Researcher: What is the target, and where is the site?

Modeller: Lgg-1 is an autophagy protein of the Atg8 family. The site spans an exposed strand and a neighbouring helix, with hydrophobic side chains bordered by charged ones.

Researcher: The target sequence is: MKWVYKEENNFEKRKAEGDKIRRKYPDRIPVIVEKAPKSRLRDLDKKKYLVPSDLTVGQFYFLIRKRIHLRPEDALFFFVNNVIPQTMTTMGQLYQDHHEEDLFLYIAYSDESVYGA

The starting nanobody is: EVQLVESGGGVVQPGGSLRLSCAASGFTFSELLMYWYRQAAGIERELIAAIDDDGRTFYVDSVKGRFTISRDNSENTMYLQMNSLRAEDTGLYYCATIVLTDDSHVERYWGQGTLVTVSS

Modelled complex:
């Protein structure tokens, strides 16, 4: 996936920002959320989010659905490293397993399941 | 400025019923995602039920079919109807909401908790 956040911010800048956030907010998870390129969903107006480490994927999923104005029948899928995370997984667990070297967790969203997950 | 206040906890026998209330102030209640958590002694708080702004509900398996979450937007109040109570339902029950702020922070707000004791 081609992340707009990475195109707009080089690694050194992202790493410095990630370090700052993790020092200032040790119980919070810095997350980058972007629409998958082929998805017909609405883009988010902001890419960078700061979330409690004990927030579940399901809770975050619902917040994003609301922010992009999805109807109840509309499909939404999250992808972390091309895999759909389980709804009861916490953002802290997801971060521990999947954060990048710049200390951000990257989540893509789409209206389609790419691999039938 | 914002506040959640639970009420309705008490002591009941196994098989009994209780109705918990959560009054919200300082929020636009009709827009909130509302949650019930419970905490038994020595255990982390666990999510047990949720209700969205459209009234759709979620329950964990241990309470499904026995507990009913609901909301009354005109009263700024969420409810938890608890039926067929068991000893393992004993604990502090908290209402909560989760808000995504304008600066993209996710903030969680808690009430003070109301105690439910199920004992023979």
């Amino acid at each position: 996936m081609k992340w707009v956040y990475k195109e707009e911010n080089n690694f050194e800048k992202r790493k410095a920002e990630g370090d700052k956030i993790r020092r200032k907010y040790p119980d919070r998870i810095p997350v980058i959320v972007e629409k998958a390129p082929k998805s017909r969903l609405r883009d988010l107006d902001k890419k960078k989010y700061l979330v409690p480490s004990d927030l579940t994927v399901g809770q975050f999923y619902f917040l994003i659905r609301k922010r992009i104005h999805l109807r109840p029948e509309d499909a939404l899928f999250f992808f972390v490293n091309n895999v759909i995370p389980q709804t009861m997984t916490t953002m802290g667990q997801l971060y521990q397993d999947h954060h990048e070297e710049d200390l951000f967790l990257y989540i893509a969203y789409s209206d389609e399941s790419v691999y039938g997950a | 400025e914002v506040q959640l206040v639970e009420s309705g906890g008490g002591v009941v026998q196994p098989g009994g019923s209780l109705r918990l209330s959560c009054a919200a102030s300082g929020f636009t209640f009709s827009e909130l995602l509302m949650y019930w958590y419970r905490q038994a002694a020595g255990i982390e708080r666990e999510l047990i039920a949720a209700i969205d702004d459209d009234g759709r509900t979620f329950y964990v398996d241990s309470v499904k079919g026995r507990f009913t979450i609901s909301r009354d937007n005109s009263e700024n109040t969420m409810y938890l109807q608890m039926n067929s109570l068991r000893a393992e339902d004993t604990g502090l029950y908290y209402c909560a909401t989760i808000v995504l702020t304008d600066d993209s922070h996710v903030e969680r707000y808690w009430g003070q908790g109301t105690l439910v004791t199920v004992s023979s």

How do they meet?

Modeller: Numbering each chain sequentially, the binder's CDR3 loop pairs backbone to backbone with target L50, while CDR1 and CDR2 lie by the helix carrying target Q59, F62 and K66. However plausible, all structures and binding effects here are predictions, not measurements.

Researcher: With the start as our working design, what does R56W+L100Q do in CDR2 and CDR3?

Modeller: Computed binding goes down sharply. Binder R56 originally rests on target P72, and binder L100 on target Y49 and R67. A polar glutamine may suit the leucine's place poorly, but the variant cannot be placed reliably, so the cause is uncertain.

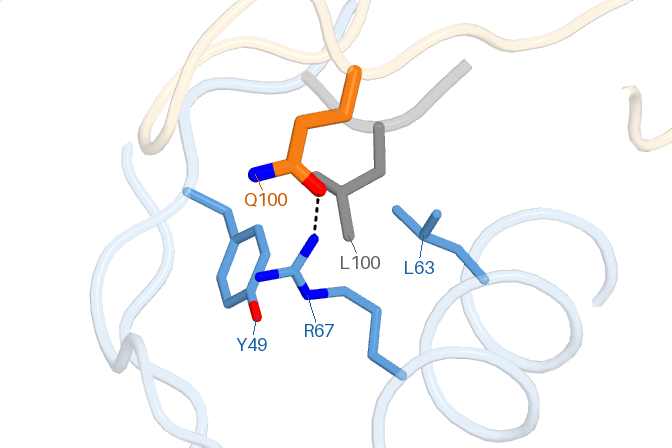
L100Q beside target Y49, L63 and R67, with the old side chain gray, the new one orange and target residues blue. Dashes in these pictures mark polar contacts in a single prediction; the text goes by what most predictions agree on, which may be fewer bonds.

Researcher: And R56D+V99I+S104G, in the same loops?

Modeller: Predicted binding holds level. Binder positions 56 and 99 end up without lasting contacts. Glycine gives up serine's packing on target Y49 but keeps the backbone hydrogen bond with target L50, which needs no side chain.

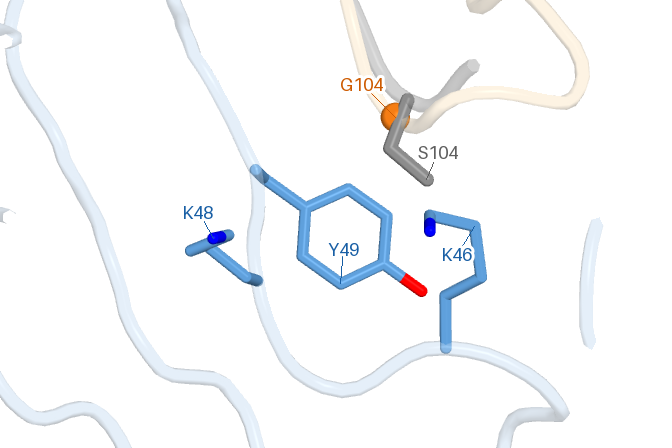
S104G near target K46, K48 and Y49.

Researcher: What about L33D+D54Y+T101D, across all three loops?

Modeller: The modelled interface is about as good as before. Binder D33 trades leucine's contact with target L63 for a salt bridge to target K66, while binder D53 loses its own bridge to that lysine. The tyrosine settles on target P72, and position 101 still only grazes target R67.

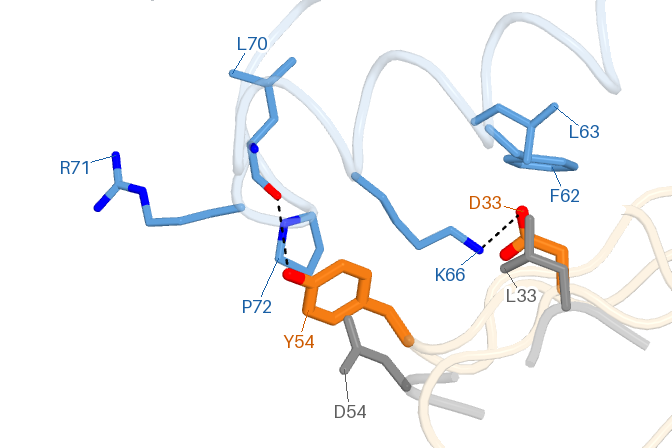
L33D+D54Y with target F62, L63, K66 and P72.

Researcher: R108K alone, near the end of CDR3?

Modeller: Computed binding hardly moves. Lysine preserves the salt bridge to target D54 and drops the hydrogen bond to target Q59, suggesting that bond contributes little.

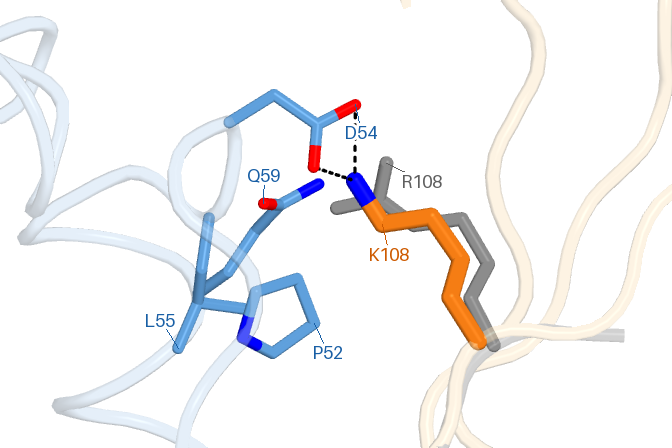
R108K among target P52, D54, L55 and Q59.

Researcher: How does D54Y fare by itself in CDR2?

Modeller: It is predicted to bind more tightly and becomes the working design. Aspartate scarcely reaches target P72, whereas tyrosine lies against it, and binder R56 gains a hydrogen bond to that proline's backbone. Aromatic rings pack well on proline, which probably explains the gain.

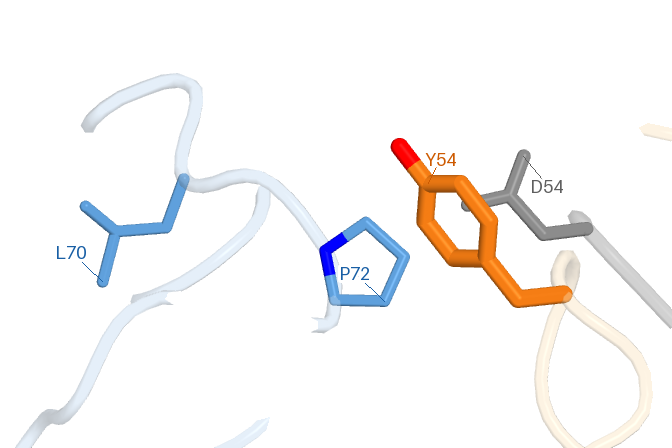
D54Y beside target L70 and P72.

Researcher: What follows from R56M+H105W+V106Y, in CDR2 and CDR3?

Modeller: The modelled interface deteriorates. Methionine adds contact with target F62, and tryptophan with target Y25 and R28. However, tyrosine loses valine's packing on target P52 and L55 and its backbone hydrogen bond to target R28. It may be too bulky for that hollow, though its effect is not isolated.

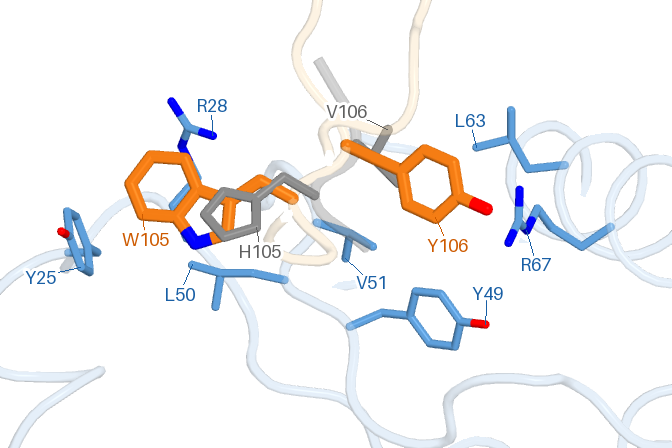
H105W+V106Y with target Y25, R28, Y49, L50, V51 and L63.

Researcher: And T101G in CDR3?

Modeller: Predicted binding stays much the same. This position now hydrogen-bonds to target R67 through its backbone, and glycine does so too.

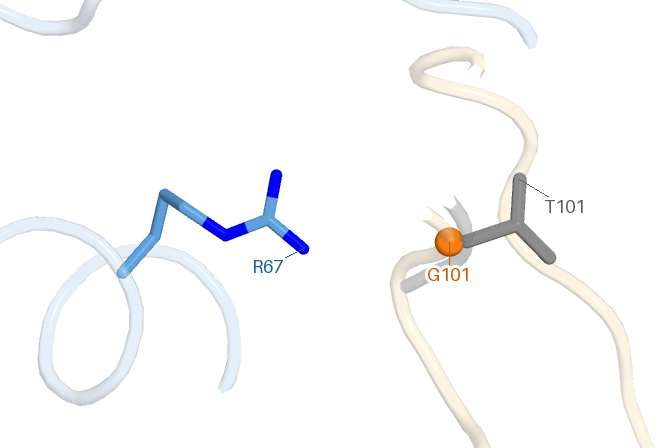
T101G next to target R67.

Researcher: What does R56F+I98A+S104Y do in CDR2 and CDR3?

Modeller: It leaves computed binding about level. Tyrosine gains hydrogen bonds to target D45 and R67, but alanine largely gives up isoleucine's packing on target L55, Q59 and L63, and phenylalanine loses arginine's hold on target P72. Gains and losses may cancel.

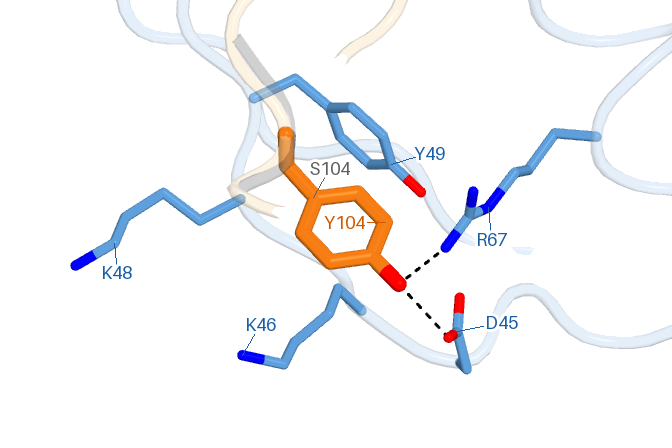
S104Y among target D45, K46, Y49 and R67.

Researcher: D102S+S104D, both in CDR3?

Modeller: This variant is predicted to bind more weakly. The new aspartate forms salt bridges with target K46 and R67, yet binder positions 102 and 100 lose their backbone hydrogen bonds to those same residues. Exposed charge pairs may not repay that loss.

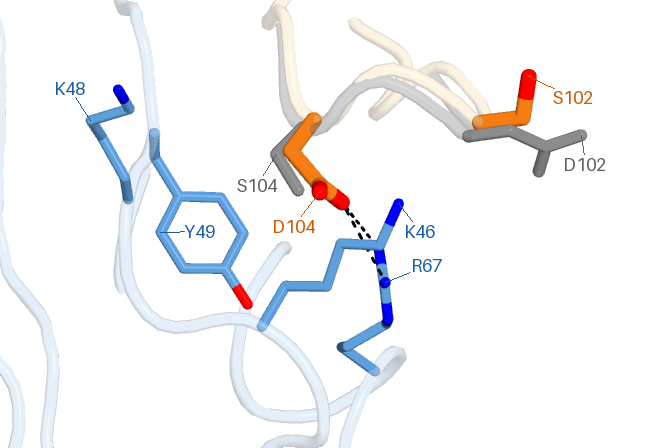
D102S+S104D near target K46, Y49 and R67.

Researcher: And I98V+R108F, at either end of CDR3?

Modeller: Computed binding goes up, and both changes join the working design. Phenylalanine gives up the salt bridge and instead covers target P52, D54, L55 and Q59. The smaller valine keeps only target L63 among isoleucine's partners. Burying a largely hydrophobic patch under the ring is a plausible reason, but neither change appears alone.

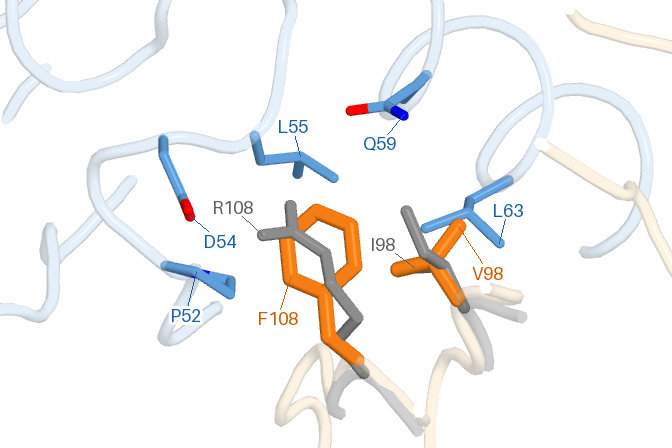
I98V+R108F with target P52, D54, L55, Q59 and L63.

Researcher: What about F58I+S104M+F108V, in CDR2 and CDR3?

Modeller: It is predicted to diminish binding greatly. Valine only brushes target P52, vacating the ring's patch. Position 58 shifts from target M88 to F62. Methionine adds packing on target K46 and R67, but binder L100 and T101 lose their backbone hydrogen bonds to that arginine. Any of these losses could contribute.

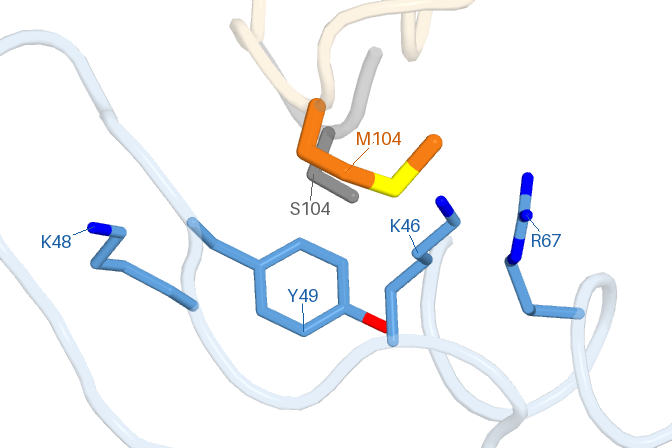
S104M beside target K46, Y49 and R67.

Researcher: How does S104N+V106K+E107R fare in CDR3?

Modeller: Computed binding falls steeply, and no dependable bound arrangement emerges. In the working design, binder V106 nestles among target V51, P52, L55, F60 and L63, and binder E107 pairs with target R28. The changes presumably push a charge into a hydrophobic hollow and turn attraction into repulsion.

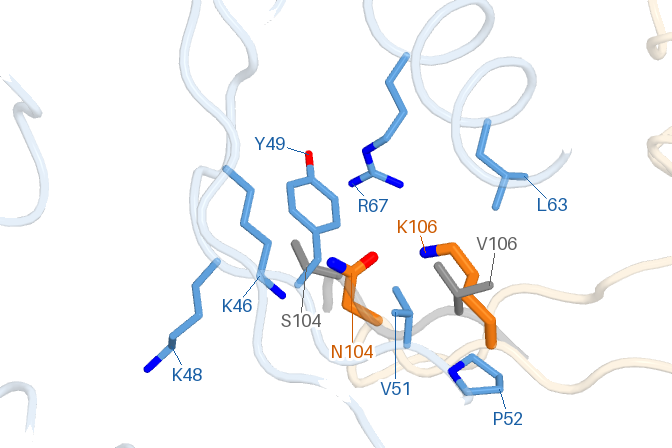
S104N+V106K with target Y49, V51, P52 and L63.

Researcher: And L33D+D52P+S104G, one in each loop?

Modeller: The modelled interface improves, making this the working design. Binder D33 keeps contact with target F62 and takes over the salt bridge to target K66 from binder D53. Proline rests against target F62, which the old aspartate hardly reached. Glycine preserves the backbone pairing, and binder D102 gains a bridge to target R67. L33D and S104G each appear earlier in neutral variants, so the proline or the combination may be responsible.

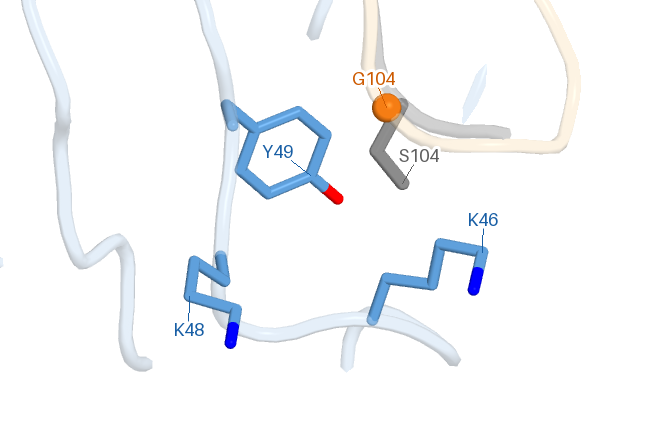
S104G near target K46, K48 and Y49.

Researcher: What comes of D33I+D103Y+F108S, in CDR1 and CDR3?

Modeller: It is predicted to bind far more weakly. Serine only skims the patch phenylalanine covered. Isoleucine cannot form a salt bridge with target K66, although binder D53 resumes that role, and position 103 stays peripheral. Losing the ring is a likely contributor, as in the variant containing F108V.

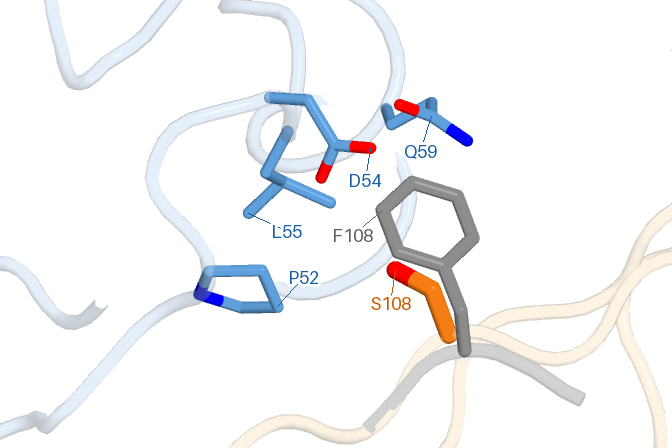
F108S among target P52, D54, L55 and Q59.

Researcher: Y54H+D102K, in CDR2 and CDR3?

Modeller: Computed binding is essentially unchanged. Histidine still offers target P72 a ring. Lysine loses the salt bridge to target R67, while binder D53 regains one to target K66, perhaps compensating.

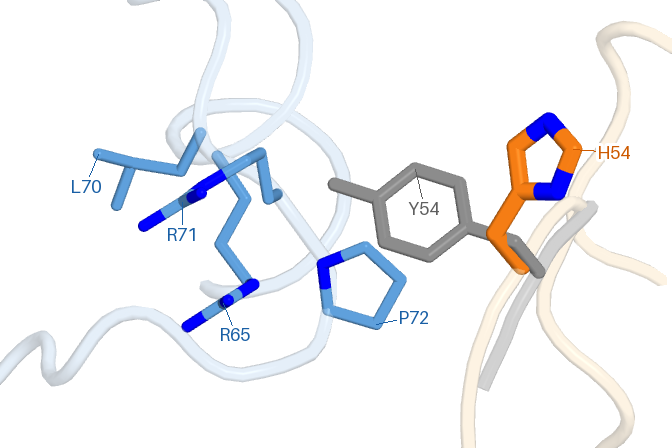
Y54H beside target R65, L70, R71 and P72.

Researcher: And F108E alone in CDR3?

Modeller: Predicted binding goes down. Glutamate retains packing on target P52 but loses the ring's other contacts and puts a negative charge near target D54. Reduced burial and repulsion probably both count.

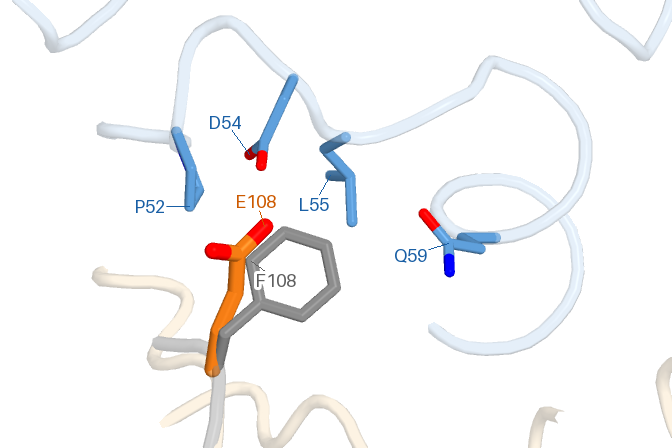
F108E among target P52, D54, L55 and Q59.

Researcher: What does E31D do in CDR1?

Modeller: It makes no appreciable difference to modelled binding. Both acids sit at the fringe, only just reaching target K66.

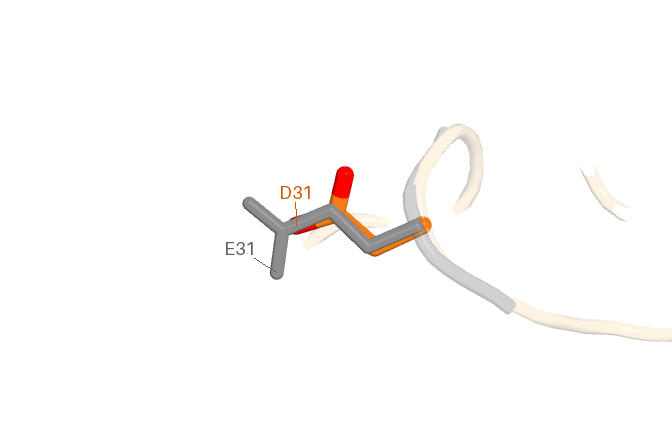
E31D, with no target residue close enough to draw.

Researcher: And Y35W, also in CDR1?

Modeller: This change is predicted to diminish binding. Tryptophan keeps tyrosine's contact with target Q59 and adds target F62, while binder H105 leaves target Y25. Other contacts are gained too, so the contacts do not readily explain the decline.

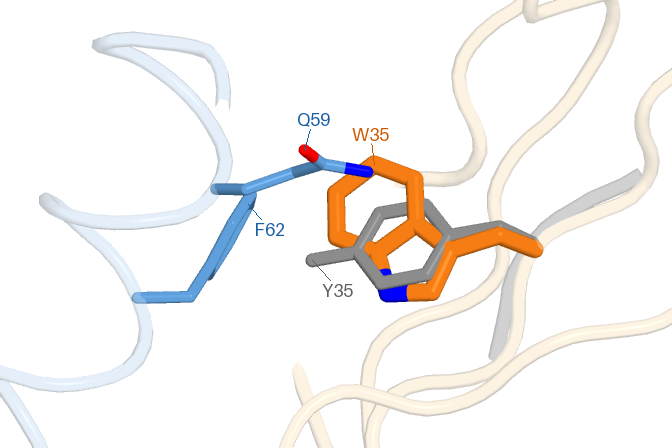
Y35W beside target Q59 and F62.

Researcher: Which design is best overall?

Modeller: The working design, carrying L33D+D52P+D54Y+I98V+S104G+R108F, is predicted to bind far more tightly than the start, with a confidently modelled interface. Its sequence is: EVQLVESGGGVVQPGGSLRLSCAASGFTFSELDMYWYRQAAGIERELIAAIPDYGRTFYVDSVKGRFTISRDNSENTMYLQMNSLRAEDTGLYYCATVVLTDDGHVEFYWGQGTLVTVSS

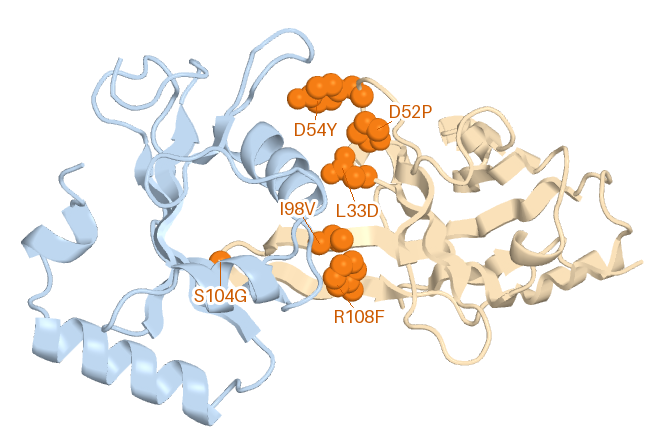
The whole final complex, target pale blue and binder pale orange, with side chains that differ from the start as orange spheres.

Researcher: What does this target want from a binder?

Modeller: The predictions favor a CDR3 whose backbone pairs with target L50 through positions 104 and 106. Around that pairing, they favor a compact hydrophobic residue at 106 and phenylalanine at 108 over target P52 and L55. The best design also keeps binder L100 on target Y49, binder E107 opposite target R28, and backbone hydrogen bonds to target R67.

Elsewhere, they favor a ring at binder position 54 against target P72, tyrosine at 35, and an acid near target K66, with proline at 52 possibly helping at target F62. Binder positions 31 and 101 appear tolerant.

They argue against an acid at 108 or tryptophan at 35 and, less certainly because the changes come in groups, against small residues at 108, bulk or charge at 106, a positive charge at 107 and a polar residue at 100.